# Side-chain replacements in a minibinder against translation initiation factor 1A

The target is translation initiation factor 1A from the TACK group.

Target sequence: MSKNEEGSSRELVLPGEGQLVGVVAQLLGFNRVKVKCADGKTRICRIPGKMIKKIWLREGDLVLVAPWDFQSDQKGDIIWRYDRNEIKILKSKGLLGVLA

Starting binder sequence: MRKFSREEILRIAEYAKRKMIENGEKEVSEGILMEALELVLGRPVSEQELDEFLMSKEYNEFAKEYKRLLKEL

In silico complex, binder last:
């Protein structure tokens, strides 16, 4: 489900098991993004190949991070970008952690 | 991976600029950046070491110098 305000059918994508919200701290180039995550850890993240045309990022955007199974504290995939309304809902649900 | 001196960071940025121009590219590629790091270190560089560099303060210094060099074009 997309997190944008497009259409009424969009459901809020909440973090699944092991997933967490993060804020884009820096676009590093080379399909790499520095993300400050809700658990206080900063990860180098990538956008998976089939998502790269669907997600456009700026510094300060809130994103959904799926940490890798290997080096999970340091690396992850960005699988969603949240819009303003979704951020409000995430905040009300306490999902921003140290980012609040 | 060891820290880079300011002189080494400038060498990395100058190499990246030169190779981007030689290859006719709009931006430095991952491969060119790895080549620059390997040249300064005198040994092969892994993808993990590239990621470590990208997360370092030395990369921030590299990015500043690289952007400055591009403006001189």
């Amino acid at each position: 489900m997309s997190k944008n305000e497009e259409g009424s059918s969009r459901e809020l994508v909440l973090p699944g098991e092991g997933q967490l919200v993060g804020v884009v701290a820096q676009l590093l180039g080379f399909n790499r993004v520095k993300v400050k995550c809700a658990d206080g850890k900063t990860r180098i993240c990538r956008i998976p190949g089939k998502m790269i045309k669907k997600i456009w990022l700026r510094e300060g955007d809130l994103v959904l991070v799926a940490p890798w199974d290997f080096q999970s504290d340091q690396k992850g995939d960005i699988i969603w970008r949240y819009d303003r309304n979704e951020i409000k809902i995430l905040k009300s649900k306490g999902l921003l952690g140290v980012l609040a | 991976m060891r820290k880079f001196s300011r002189e080494e960071i400038l060498r990395i940025a100058e190499y990246a600029k030169r190779k981007m121009i030689e290859n006719g590219e709009k931006e430095v590629s991952e491969g060119i950046l790895m080549e620059a790091l390997e040249l300064v270190l005198g040994r092969p560089v892994s993808e993990q070491e590239l990621d470590e560099f990208l997360m370092s303060k030395e990369y921030n210094e590299f990015a500043k110098e690289y952007k400055r060099l591009l403006k001189e074009l």

All structures and effects on binding here are computed predictions, not measurements.

## Step 1: V28Y+D51E

The prediction for V28Y+D51E is, in summary, a setback. In the starting binder, loop residue Val28 rests against target Phe30, while Asp51 in helix 3 touches target Ile44 and forms salt bridges with Arg32, Arg46 and Lys75. Both side chains grow, and the variant cannot be placed reliably. Either replacement could be responsible, and the starting design remains the current lead.

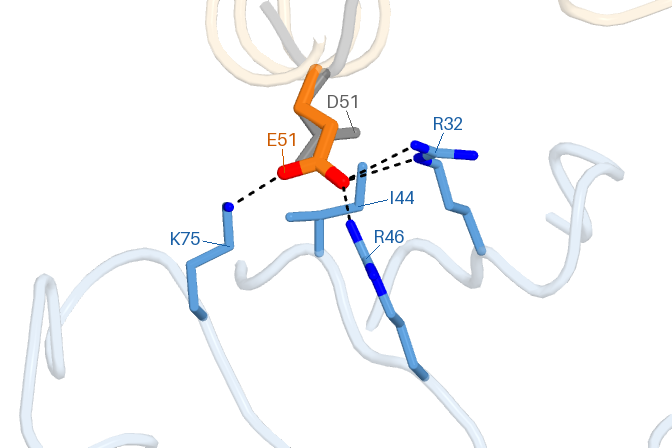
D51E beside target Arg32, Ile44, Arg46 and Lys75, with the old side chain gray, the new one orange and target residues blue. Dashes in these pictures mark polar contacts in a single prediction; the discussion ignores those that don't recur across predictions.

## Step 2: L33I+M55Q

The computed consequence of L33I+M55Q for complex formation is a large loss. Binder Leu33 in helix 2 lies against target Phe30, and binder Met55 in helix 3 against target Lys34 and Ile44. Isoleucine branches closer to the backbone and glutamine is more polar, so either could disturb this packing. The variant's position is uncertain, and both are dropped.

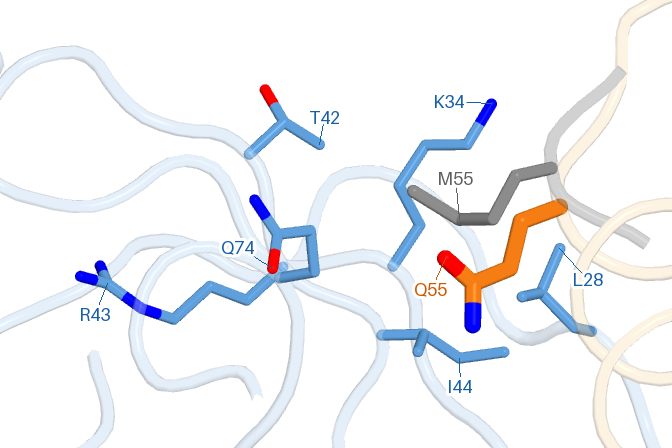
M55Q overlaid on the earlier pose, with target Leu28, Lys34, Thr42, Arg43, Ile44 and Gln74.

## Step 3: E47F+M55Q

If E47F+M55Q is made, the binder is predicted to bind far worse. Binder Glu47 in helix 3 forms a salt bridge with target Arg32, which phenylalanine cannot do, and no dependable complex emerges. M55Q now features in two large losses, but always with a partner, so its share is unknown. The current lead stands.

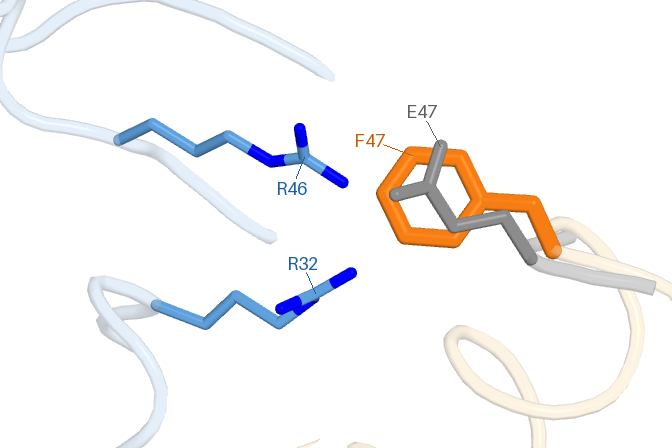
E47F superimposed on the earlier pose, near target Arg32 and Arg46.

## Step 4: D51E

As far as predicted binding goes, D51E alone is detrimental. Glutamate keeps the charge that pairs binder Asp51 with target Arg32, Arg46 and Lys75, yet the binding mode becomes uncertain. Its extra methylene probably misplaces the carboxylate within this basic cluster. The replacement is discarded, and it could account for step 1 without any harm from V28Y.

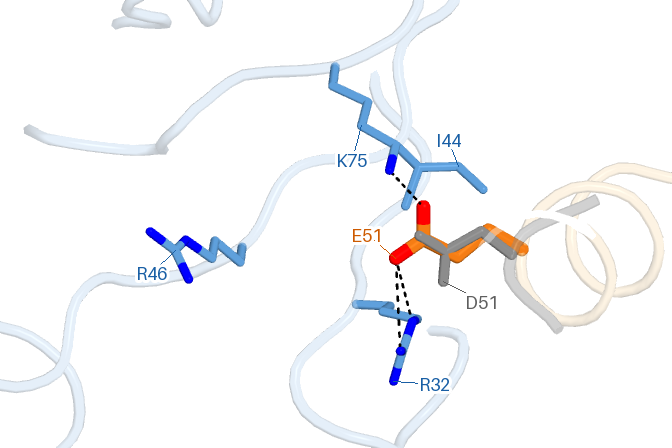
D51E among target Arg32, Ile44, Arg46 and Lys75.

## Step 5: P44K

Relative to the current lead, P44K is expected to benefit binding. This binder loop position makes no lasting target contact as either proline or lysine, so contacts do not explain the gain. Releasing proline's backbone constraint might help helix 3 settle. Lys44 is carried forward.

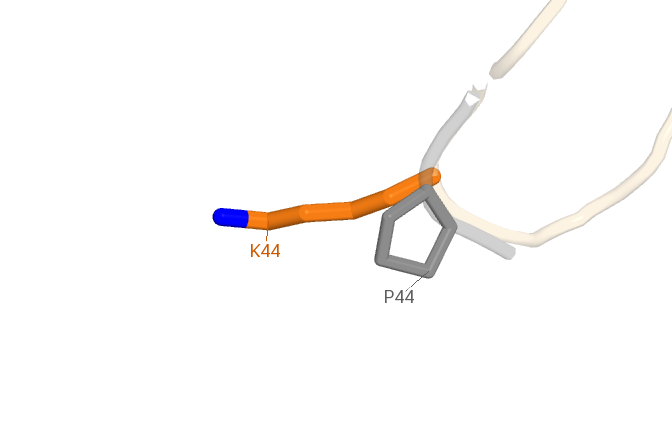
P44K, with no target residue close enough to draw.

## Step 6: E30Y

E30Y on the target is predicted to be a severe impairment. Binder Glu30 in helix 2 forms a salt bridge with target Arg32. Tyrosine puts a bulky neutral ring in place of that charge, and the variant finds no convincing placement. Glu30 stays.

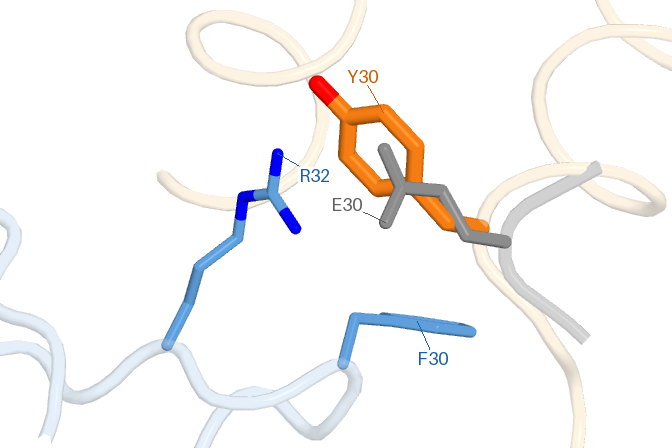
E30Y overlaid on the earlier pose, beside target Phe30 and Arg32.

## Step 7: E30K

In summary, E30K is a large predicted setback. Lysine is flexible and charged like the binder's glutamate, but would present a positive group to target Arg32. Attraction presumably turns into repulsion, though the modelled complex is too uncertain to show this. The current lead is unchanged.

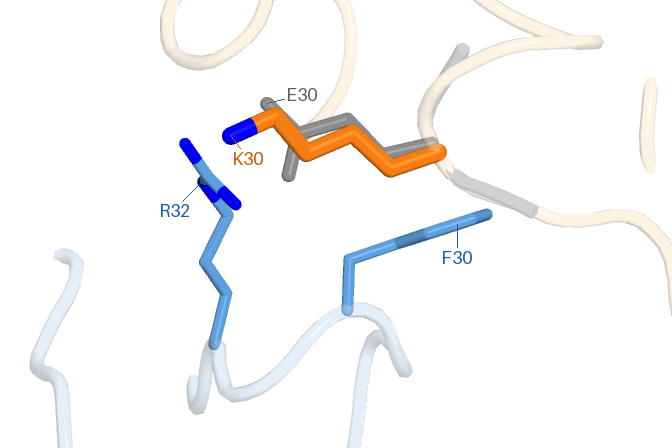
E30K with target Phe30 and Arg32.

## Step 8: V28G+E47Q

For complex formation, V28G+E47Q brings a large computed loss. Glycine removes the binder side chain that meets target Phe30. Glutamine neutralizes binder Glu47, which in the current lead pairs with both target Arg32 and Arg46. Lost packing, lost charge or both could explain why the variant has no clear placement. Neither replacement is kept.

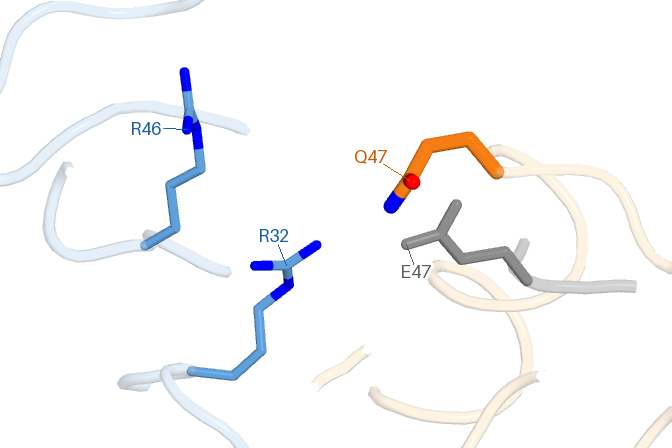
E47Q with target Arg32 and Arg46.

## Step 9: V28I

With V28I, the binder is expected to bind the target better. Its loop residue lies against target Phe30 both before and after. Isoleucine adds one carbon, which plausibly covers more of the aromatic ring. Ile28 joins Lys44 in the current lead.

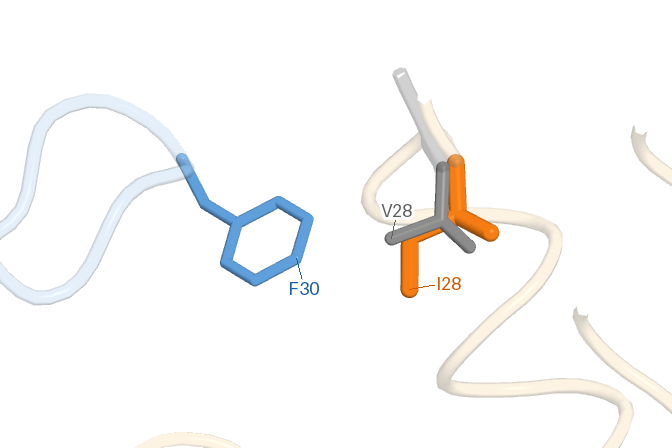
V28I next to target Phe30.

## Step 10: E30V

In terms of modelled binding, E30V is strongly detrimental. Valine cannot reproduce the salt bridge from binder Glu30 to target Arg32, and the complex is poorly defined. Aromatic, basic and small nonpolar side chains now fare alike here, suggesting that the missing acid is the common cause. Glu30 is retained.

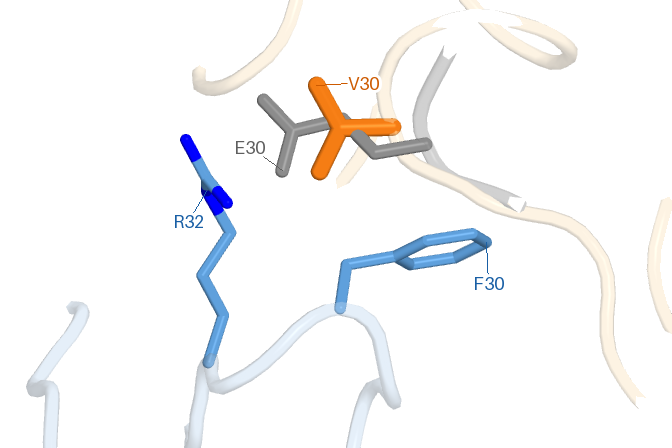
E30V near target Phe30 and Arg32.

## Step 11: I28L

Compared with the current lead, I28L is predicted to be beneficial for binding. The binder loop keeps the same partner, target Phe30. Leucine matches isoleucine in size but branches farther from the backbone, so the gain probably reflects a better fit to the ring. Binder Leu28 is carried forward.

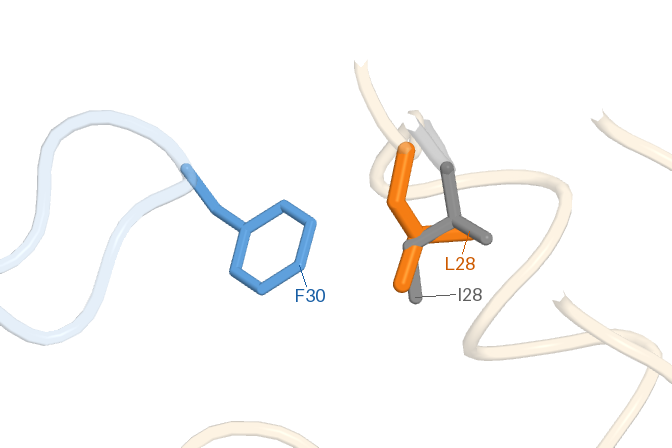
I28L next to target Phe30.

## Step 12: D51H+L54F

D51H+L54F is computed to be a major impairment against the target. Histidine removes the binder's negative charge amid target Arg32, Arg46 and Lys75. Phenylalanine may crowd the spot where binder Leu54, also in helix 3, nestles against target Phe30 and Arg32. No trustworthy arrangement is found, the two effects cannot be separated, and both replacements are dropped.

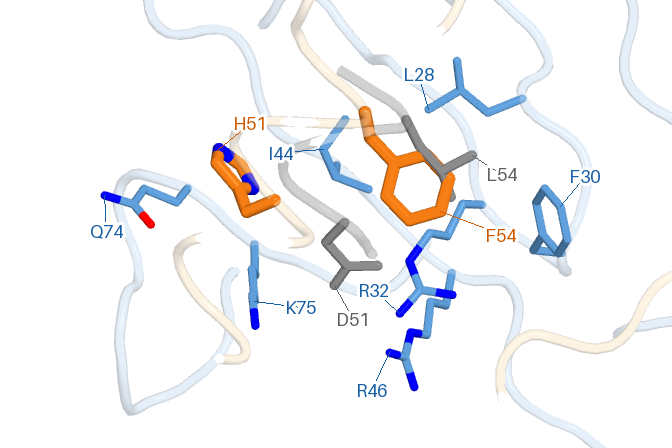
D51H+L54F with target Leu28, Phe30, Arg32, Ile44, Arg46, Gln74 and Lys75.

## Step 13: L54R

The prediction for L54R amounts to a large setback. Binder Leu54 offers a compact nonpolar surface to target Phe30 and Arg32. Arginine would bring a charge to the ring and sit beside another arginine, which may be why the docking becomes unreliable. Leu54 stays.

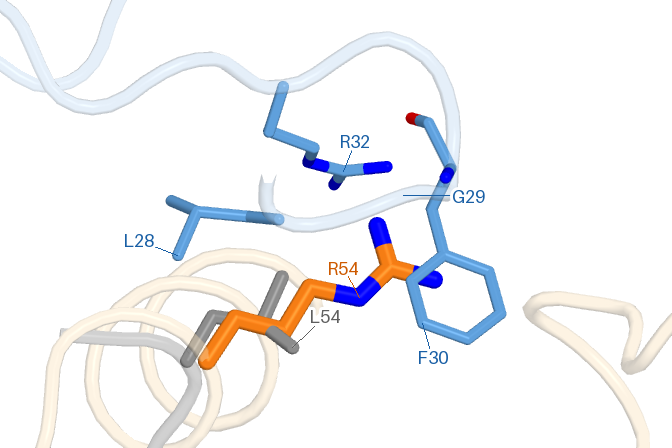
L54R overlaid on the earlier pose, with target Leu28, Gly29, Phe30 and Arg32.

## Step 14: L54D

The modelled consequence of L54D for complex formation is a large loss. An acid might seem suited to target Arg32, but the variant has no well-defined position and is set aside. Since both charges fare poorly, binder position 54 probably needs hydrophobic packing against target Phe30.

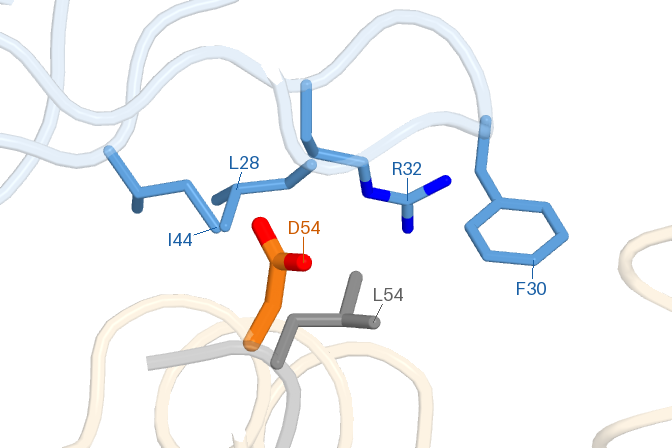
L54D superimposed on the earlier pose, with target Leu28, Phe30, Arg32 and Ile44.

## Step 15: E30I+L33V

If E30I+L33V is made, predicted binding is far worse. The binder's helix 2 loses the acid that pairs with target Arg32, and its side chain against target Phe30 shortens. The resulting complex is doubtful. Earlier steps suggest that losing Glu30 would suffice, so L33V cannot be judged separately. Neither is kept.

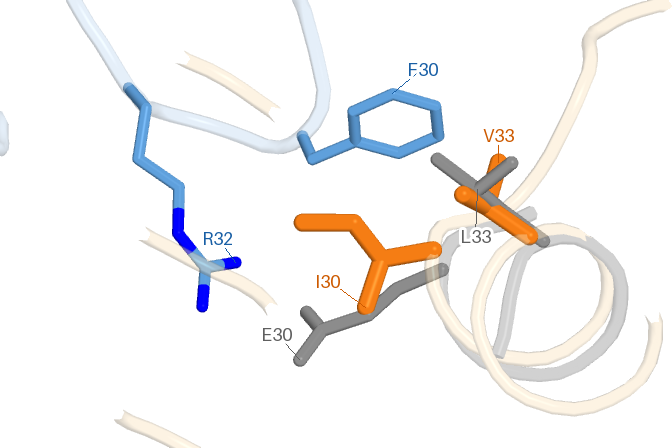
E30I+L33V overlaid on the earlier pose, beside target Phe30 and Arg32.

## Step 16: E30R

As far as computed binding goes, E30R is highly detrimental. Like lysine, arginine would face target Arg32 with a like charge where binder Glu30 makes a salt bridge. Its longer reach apparently offers no compensation, and no reliable placement results. The current lead holds.

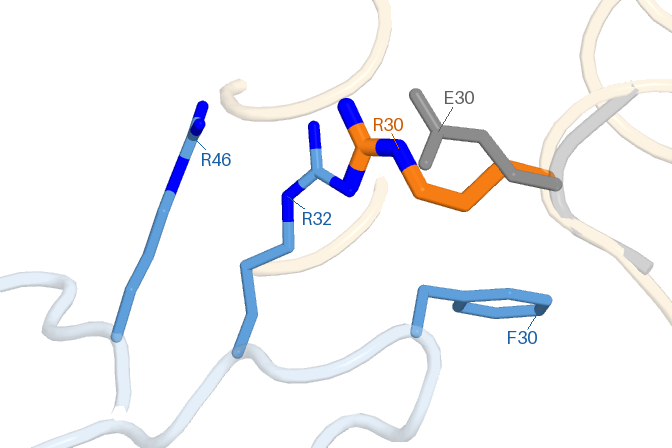
E30R superimposed on the earlier pose, with target Phe30, Arg32 and Arg46.

## Step 17: Y59F

Relative to the current lead, Y59F is expected to be very detrimental to binding. Binder Tyr59 in helix 4 lies against target Leu28 and Phe30 and hydrogen-bonds to the backbone of that leucine. Phenylalanine lacks only the hydroxyl, yet the binding mode becomes uncertain, suggesting that this hydrogen bond anchors the helix. Tyr59 stays.

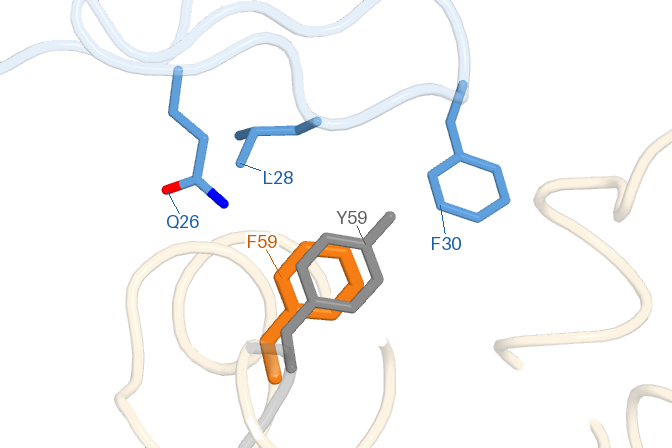
Y59F with target Gln26, Leu28 and Phe30.

## Step 18: K17L+Q48D

K17L+Q48D on the target is a predicted improvement. Binder Gln48 in helix 3 hydrogen-bonds to target Lys75, whereas Asp48 forms a salt bridge with that lysine and a hydrogen bond to target Gln71. Binder position 17 in helix 1 has no persistent target contact either way. The new charge pair is a plausible cause, but neither replacement is tested alone. Both enter the current lead.

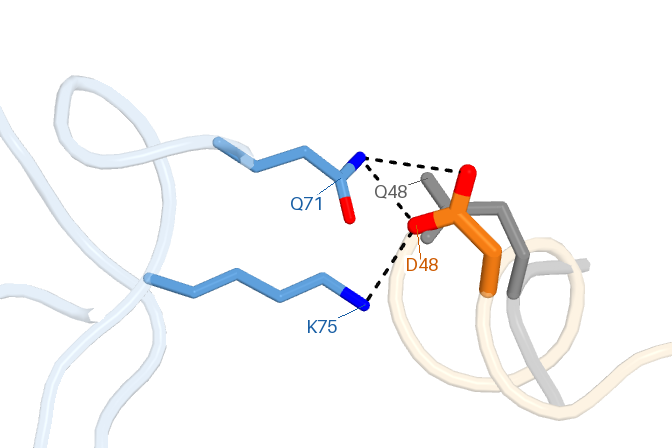
Q48D with target Gln71 and Lys75.

## Step 19: K26P

In summary, K26P is predicted to be a roughly neutral change. Neither lysine nor proline at this binder loop position engages the target consistently, and the loop seems to tolerate the stiffer residue. The current lead keeps Lys26.

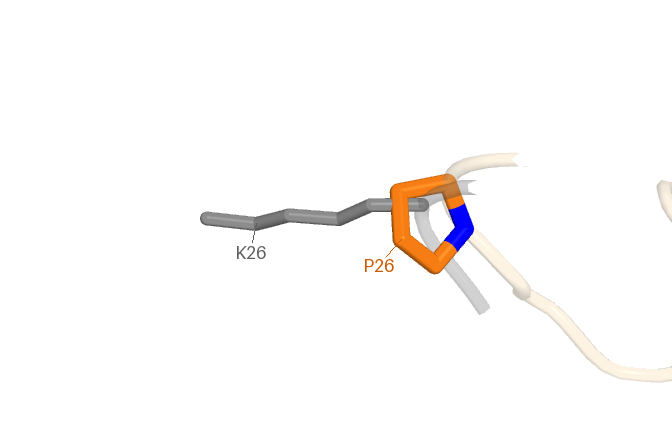
K26P, with no target residue near enough to show.

## The final design

The best design comes from step 18 and differs from the start by K17L+V28L+P44K+Q48D. It is predicted to bind far better than the starting binder, and its interface is modelled with confidence.

Final binder sequence: MRKFSREEILRIAEYALRKMIENGEKELSEGILMEALELVLGRKVSEDELDEFLMSKEYNEFAKEYKRLLKEL

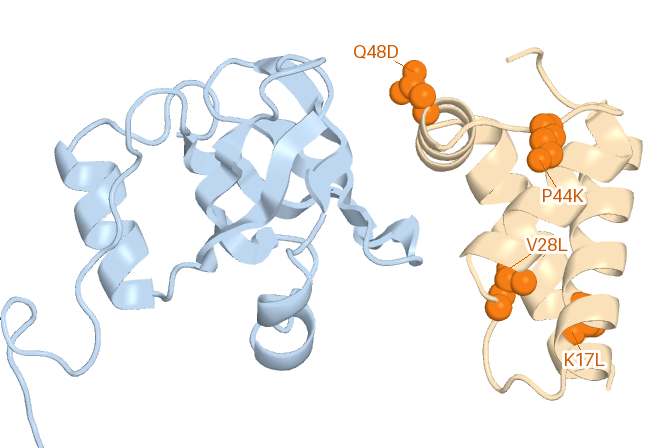
The whole final complex, with the target pale blue, the binder pale orange and side chains that differ from the start as orange spheres.

## What this target wants from a binder

The predictions favor acids facing the basic residues on the target's strands. Binder Glu30 pairs with target Arg32, binder Glu47 with target Arg32 and Arg46, and binder Asp51 with both arginines and target Lys75. Binder Asp48 extends this network to target Gln71 while also pairing with Lys75. The evidence is clearest for Glu30 and for the short side chain of Asp51, since positions 47 and 48 change only alongside others.

Around target Phe30, the predictions favor aliphatic side chains, with leucines at binder positions 28, 33 and 54. At 28, leucine outperforms isoleucine, which outperforms valine. Binder position 59 calls for tyrosine, whose hydroxyl can reach the backbone of target Leu28. Binder Met55 covers target Lys34 and Ile44 but, like Leu33, is never replaced alone, and the hydrogen bond from binder Asn60 to target Gln26 is untested. Outside the contacts, lysine is favored over proline at binder position 44.

The changes to avoid in the binder, according to these predictions, are removing or reversing the charge at 30, lengthening the acid at 51, placing either charge at 54 and deleting the hydroxyl at 59.